# Minibinder variants against a replication initiator A domain

The target is the Replication initiator A N-terminal domain-containing protein from Eubacterium.

Target sequence: MLFDYFYGVEAEQYNFIRLPKLLMTQKEYCDISLESKLLYGLLLDRMSSSGKNKWVDEEERVYVIFPLTEIQKMMGVSKKKAMADLSELEEHGLIVRKHRGYRLPDVIYLMNLVA

Starting binder sequence: NDEEYYEAIKKELRKAAEEAGLDEEEQKEFEALMKKLKEAAEAALEGEEDEGDQMFMFLHTKVVLKLLRKARANQ

Structure prediction before any mutation:
């Protein structure tokens, strides 16, 4: 069976995510996998609360903190696959990652899509 | 344009379903999913008074990710 019913806990955690129209329609993004585009949507959804949570750096750039283990859980993918999806986004200029040192999750800047 | 956006998403999902090699029951479930997605998208467009959301579409993330995993496994 390809798809399952929603079970009680899953119904409470049920989410849709938003994908930017430009990410789906612009020629320069056409070779990005749908999986990576979904990851971008998850990052964007997390960024939407960043101003409320003061995820703004010293230069007033908005960022997200999204630990790789949480990405793996939400995407249902291996660590290797999650890293590959992030790299695909970075190679296309959609994110910039900054390492913060040992034992700290990376900071991820989402680049604004240009028409 | 919203029409181009929805068509792009539908194209990607149909591609993944073809690559997954769905059996007849799974294909029926996929088409039901696609119908519900289209209905949800049309309802969102009819309720379009929300100005900030014209550039987005909602997807059922878990179901789409399961489809993509099956497509990869079949390759």
């Amino acid at each position: 069976m390809l798809f399952d019913y929603f079970y009680g806990v899953e119904a409470e955690q049920y989410n849709f995510i938003r994908l930017p129209k430009l990410l789906m329609t612009q020629k320069e993004y056409c070779d990005i996998s749908l999986e990576s585009k979904l990851l971008y949507g998850l990052l964007l959804d997390r960024m939407s609360s960043s101003g409320k949570n003061k995820w703004v750096d010293e230069e007033e750039r908005v960022y997200v903190i999204f630990p790789l283990t949480e990405i793996q859980k939400m995407m249902g993918v291996s660590k290797k696959k999650a890293m590959a999806d992030l790299s695909e986004l970075e190679e296309h200029g959609l994110i910039v990652r900054k390492h913060r040192g040992y034992r700290l999750p990376d900071v991820i800047y989402l680049m604004n899509l240009v028409a | 344009n919203d029409e181009e956006y929805y068509e792009a998403i539908k194209k990607e999902l149909r591609k993944a379903a073809e690559e997954a090699g769905l059996d007849e029951e799974e294909q029926k479930e996929f088409e039901a999913l696609m119908k519900k997605l289209k209905e949800a998208a049309e309802a969102a467009l009819e309720g379009e008074e929300d100005e900030g959301d014209q550039m987005f579409m909602f997807l059922h993330t878990k179901v789409v990710l399961k489809l993509l995993r099956k497509a990869r496994a079949n390759q």

All structures here are computed, so every effect on binding is a prediction rather than a measurement.

## Binder helices 2 and 3

The first variant carries L65K in helix 3, where the binder's Leu65 rests against target Leu38 and Met75. It scores below its parent, the starting design. No reliable complex emerges, probably because a charged side chain suits this hydrophobic patch poorly.

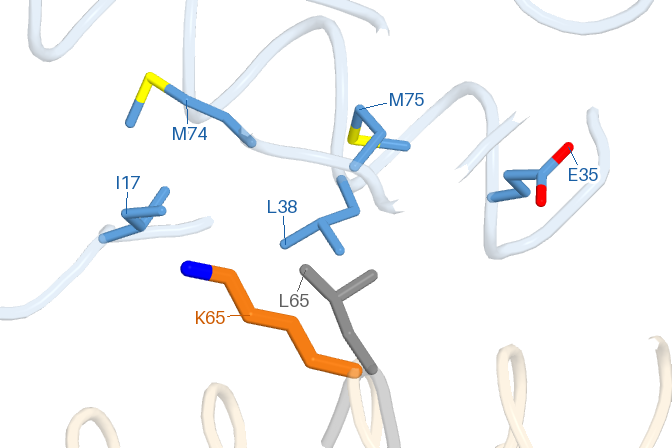
L65K near target Leu38, Met74 and Met75, with the old side chain gray, the new one orange and target residues blue. The close-ups each come from a single predicted structure, whose polar contacts are dashed; a bond that most other predictions lack is treated as absent in the text.

E26V and L67E change a glutamate that lies against target Leu2 and a leucine that only grazes it. The calculation disfavors the pair. The binder's placement becomes uncertain, and neither swap can be singled out.

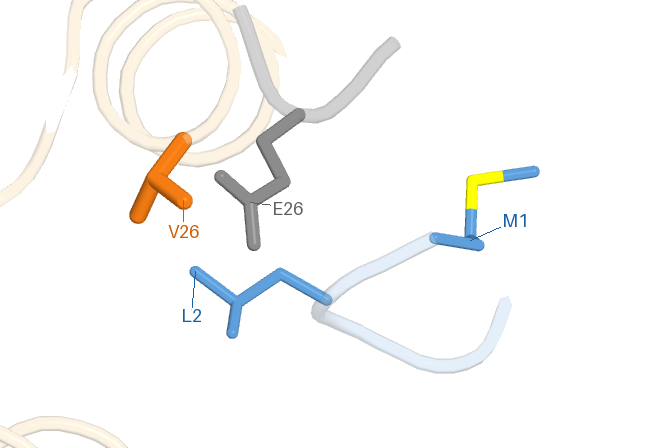
E26V beside target Met1 and Leu2.

F56W enlarges a strand residue touching target Arg18 and Pro20, while L68A shortens one touching target Leu34 and Glu35. This variant falls below the parent, with no dependable binding arrangement. Crowding by tryptophan or a gap left by alanine could be responsible.

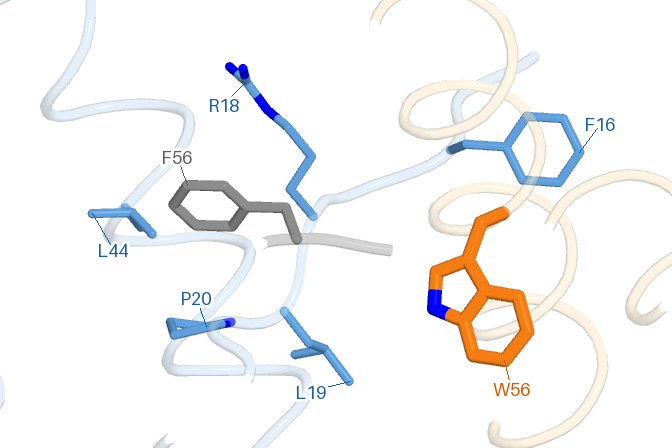
F56W, overlaid on the parent complex, near target Arg18, Leu19 and Pro20.

E29I replaces a helix 2 glutamate in contact with target Met1 and Phe3. It scores level with the parent and is not kept. Ile29 retains only Phe3, and binder Arg69 loses its hydrogen bond to the target's Met75 backbone. Added hydrophobicity here seems to offer no net gain.

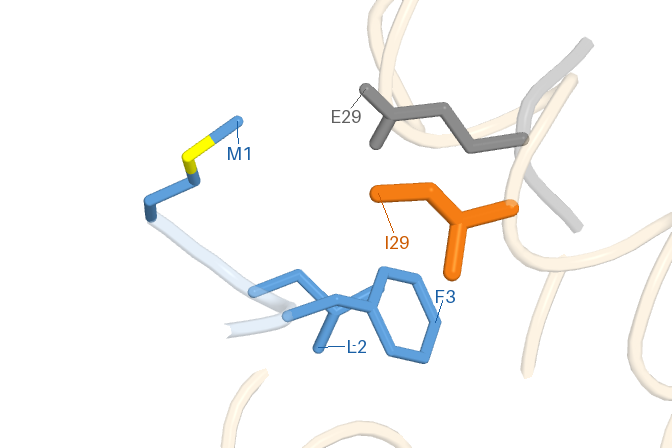
E29I beside target Met1, Leu2 and Phe3.

## The binder strand and adjacent positions

I9L alters a helix 1 contact with target Met24. It comes with L59V, at a strand residue that touches target Leu19 and hydrogen-bonds, backbone to backbone, with Ile17. The variant scores above the parent and replaces it. Both positions keep these interactions, while Leu9 adds target Leu34 and Val59 adds target Leu38. Binder Glu12 also forms a salt bridge with target Lys37, though Tyr5 loses some contacts. Broader hydrophobic contact may explain the gain, which belongs to the pair.

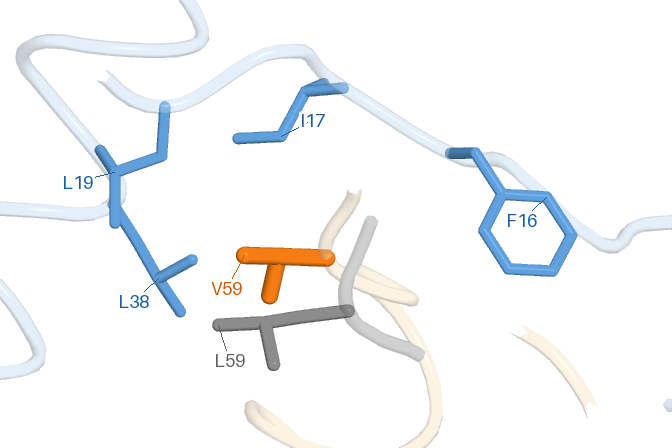
L59V among target Ile17, Leu19 and Leu38.

G52A changes a loop glycine with no stable target contact, and V59L restores leucine where valine touches target Leu19 and Leu38. The calculation disfavors this combination. Ala52 merely brushes target Arg18, and Leu59 keeps the backbone bond but loses Leu19. Valine's branched shape may suit the strand better, although the loss of glycine's flexibility could also matter.

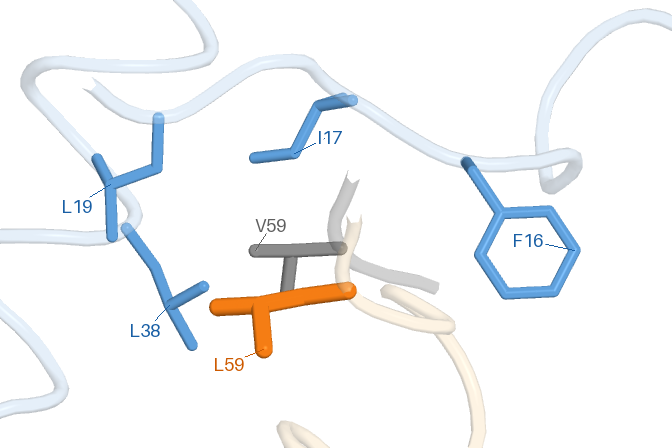
V59L among target Ile17, Leu19 and Leu38.

M57A trims a side chain touching target Leu19, Lys21 and Met24, and H60L removes a ring lying against target Phe6 and Phe16. The result scores far below the parent. No convincing complex forms, plausibly because the strand gives up side-chain support at both positions.

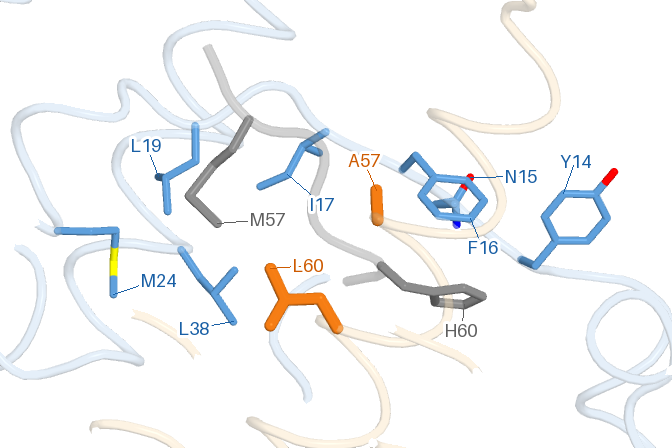
M57A and H60L, overlaid on the parent complex, near target Phe16, Leu19 and Met24.

## Helix 2 and the loop before the strand

K36N changes a helix 2 lysine that has no lasting contact with the target. It is favored by the calculation and becomes the parent. Asn36 makes no steady contact either. Binder Glu29 gains target Leu2 and Ala41 gains target Phe16, while the Glu12 salt bridge disappears. The effect appears indirect, and the contacts leave it unexplained.

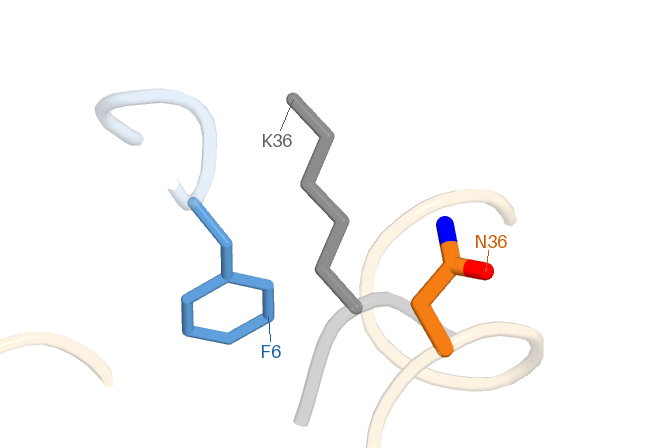
K36N with target Phe6.

M55P changes a loop residue whose backbone hydrogen-bonds to that of target Lys21. The score is essentially unchanged, and the parent stays. Pro55 preserves the bond and reaches target Val114, but the binder shifts, and Asp2 trades its salt bridge with target Lys21 for contact with Lys27. Gains and losses may cancel.

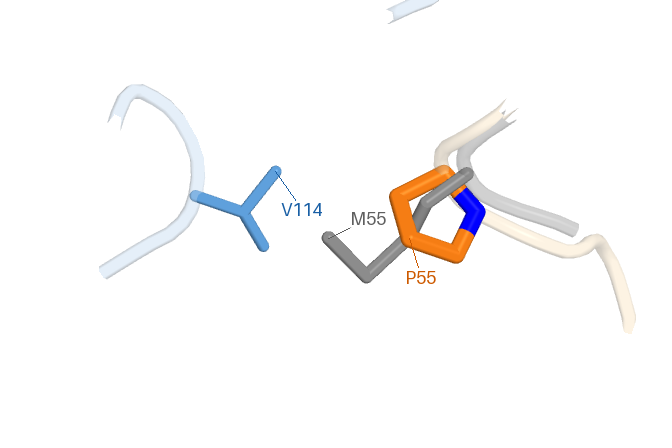
M55P beside target Val114.

E26A and A41E alter residues touching target Leu2 and Phe16, respectively. The calculation shows no clear preference, so neither is retained. Ala26 only skims target Phe3 and Glu41 has no stable partner, suggesting that the original contacts contribute little.

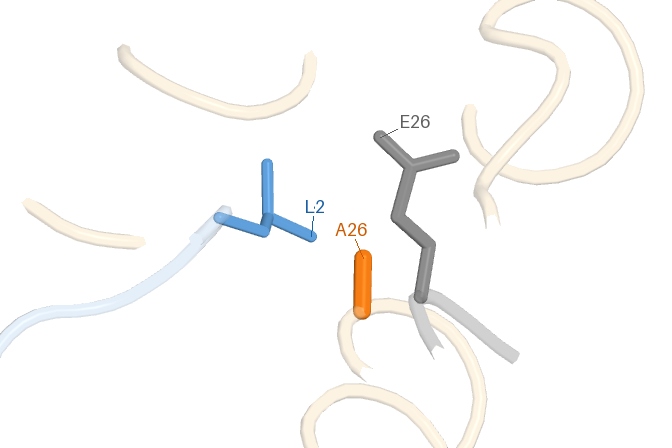
E26A beside target Leu2.

E26M revisits the contact with target Leu2, alongside M55W at the backbone link to target Lys21. This variant also scores about even and is set aside. Met26 makes no steady contact, and Trp55 loses the backbone bond while only grazing target Leu19, Pro20 and Lys21. The larger ring apparently finds no pocket to fill.

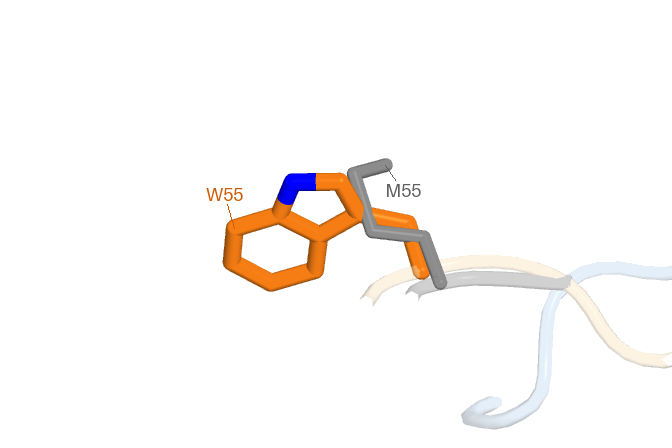
M55W, with no target residue near enough to be drawn.

## Around both ends of the strand

F30V and K62Y replace residues in marginal contact with target Phe3 and Asn15, respectively. Together they score below the parent. Tyr62 gains target Phe6 and Val30 remains peripheral, but binder Val59 loses target Leu38. The new aromatic contact may not repay that loss, or the smaller valine may weaken the binder's own core.

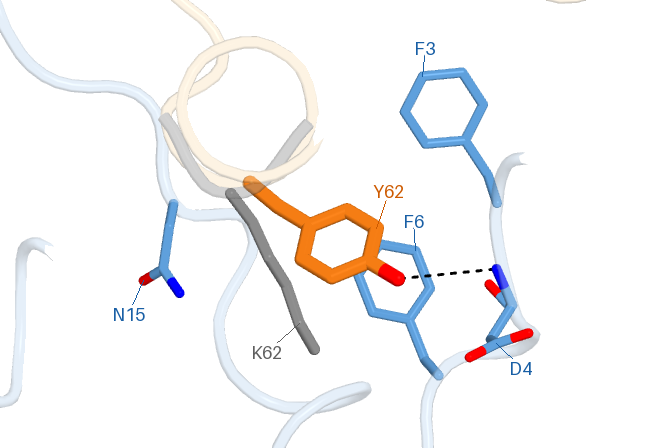
K62Y near target Phe3, Asp4, Phe6 and Asn15.

M57I changes the strand residue touching target Leu19, Lys21 and Met24, while R72V removes a helix 3 salt bridge with target Glu35. The calculation favors the variant, which becomes the parent. Ile57 keeps its backbone bond to Leu19 and its contact with Lys21, and Val72 sits against target Glu35, Val77 and Lys81. The binder shifts, bringing Tyr5 to target Lys27 and Cys30. Isoleucine's preference for strands and valine's nonpolar contacts could both help, but their effects are not separated.

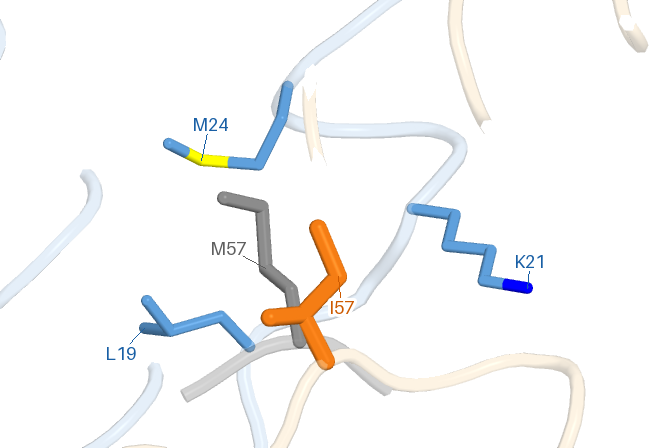
M57I near target Leu19, Lys21 and Met24.

A16H enlarges a helix 1 residue with no stable target contact. It is paired with M55P, where methionine now touches target Val114 as well as bonding to Lys21. The variant scores far below the parent. His16 contacts target Leu34 and hydrogen-bonds to Glu35, while binder Ala71 loses both residues and Pro55 keeps only the backbone bond. Since proline alone was neutral in an earlier parent, the likelier cause is histidine displacing helix 3.

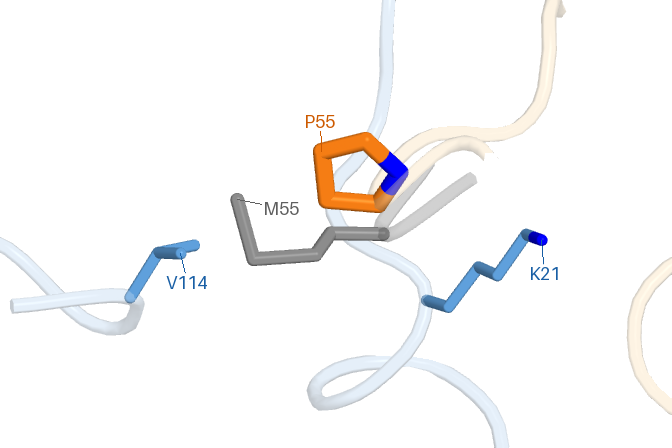
M55P near target Lys21 and Val114.

E3R reverses the charge of a helix 1 residue that makes no steady contact, again with M55P beside target Lys21 and Val114. This pairing scores above the parent and is carried forward. Pro55 retains both interactions, Arg3 finds no stable partner, and binder Tyr5 gains target Tyr29 and Lys37. A stiffer loop or better seating of helix 1 may contribute, but neither swap is isolated in this parent.

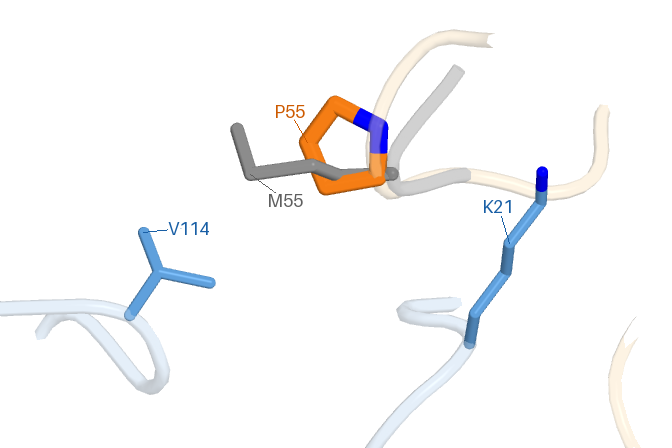
M55P alongside target Lys21 and Val114.

## The flanking helices

E12D shortens a residue that lightly touches target Leu34, and R69A removes a side chain hydrogen-bonded to the target's Met74 backbone. The pair is disfavored by the calculation. Asp12 remains marginal, Ala69 has no steady contact, and binder Tyr5 loses target Tyr29 and Lys37. The missing arginine bond is a plausible cause, as is aspartate's poorer fit to a helix.

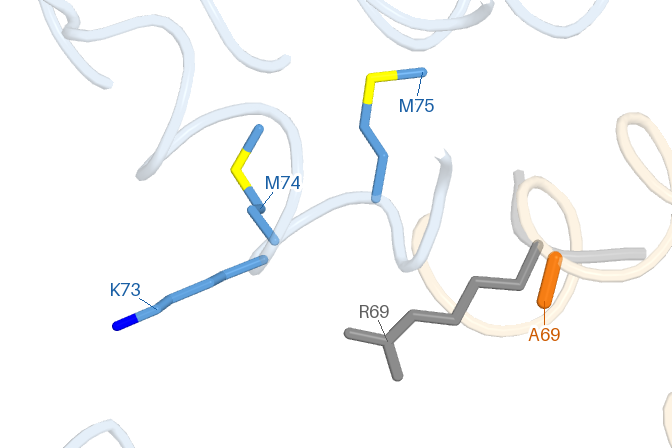
R69A near target Lys73, Met74 and Met75.

A40Q and E42K change helix 2, where Ala40 lies against target Lys21 and Glu42 has no lasting partner. Their score falls far below the parent's, and the complex cannot be modeled reliably. Glutamine may crowd Lys21, or the charge reversal may be unfavorable near that positive residue.

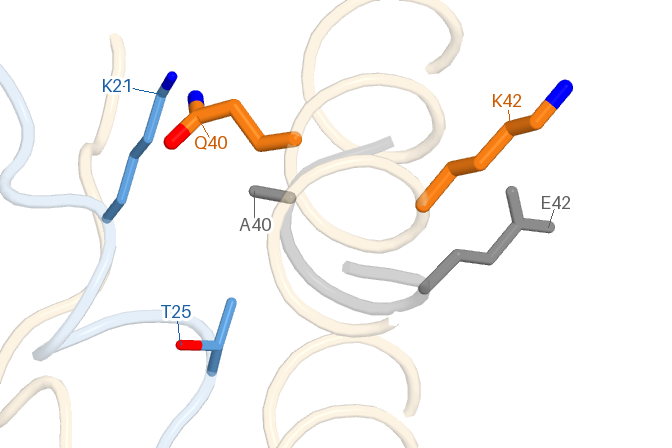
A40Q and E42K, overlaid on the parent complex, near target Lys21 and Thr25.

A16H, at a position without stable target contact, is combined with R69A, at the hydrogen bond to target Met74. The calculation strongly disfavors this variant and finds no trustworthy placement. Both variants containing His16 drop sharply, which suggests limited room there, and losing Arg69 may add to the cost.

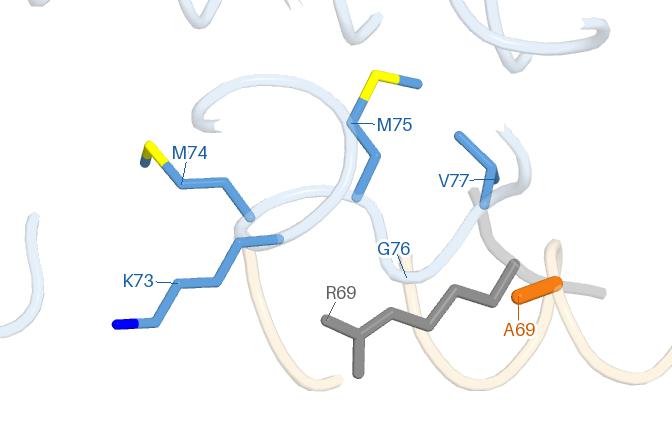
R69A near target Met74, Met75 and Val77.

## The whole interface

The best design carries E3R, I9L, K36N, M55P, M57I, L59V and R72V. It scores far above the starting design, and its predicted interface is confident.

Final binder sequence: NDREYYEALKKELRKAAEEAGLDEEEQKEFEALMKNLKEAAEAALEGEEDEGDQPFIFVHTKVVLKLLRKAVANQ

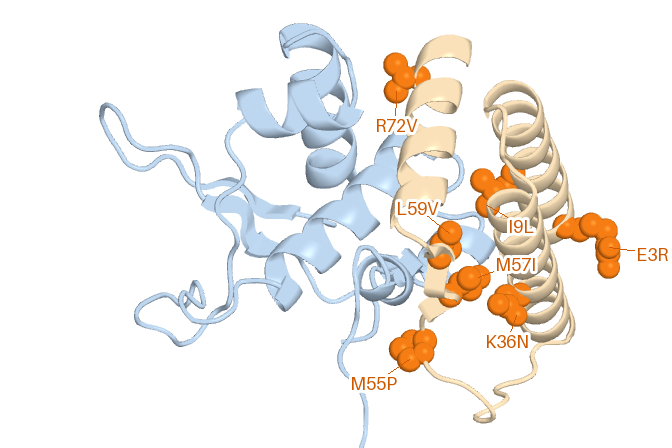
The final complex, with the target pale blue, the binder pale orange and side chains that differ from the start as orange spheres.

The predictions favor a binder that pairs with the target's strand, with binder Pro55, Ile57, Val59 and Thr61 making backbone hydrogen bonds to target Lys21, Leu19, Ile17 and Asn15. The best design has branched hydrophobic residues at 57 and 59, while the rings of Phe56, Phe58 and His60 cover target Phe16, Arg18 and Pro20.

Beside the strand, the predictions favor nonpolar side chains on helix 3. Binder Val64, Leu65 and Leu68 cover target Leu38, Leu42, Met74 and Met75, Val72 meets target Val77, and Arg69 supplies a hydrogen bond to the target's Met74 backbone. On helix 1, Tyr5 provides an aromatic contact with the target's Met24–Cys30 segment and Lys37, supported by leucines at 9 and 13.

The calculation argues most directly against lysine at binder position 65. Evidence from paired swaps also cautions against enlarging Ala16 or Ala40 and against cutting positions 57, 68 or 69 down to alanine. Greater hydrophobicity at 26 or 29, near the target's N-terminus, brings no predicted benefit.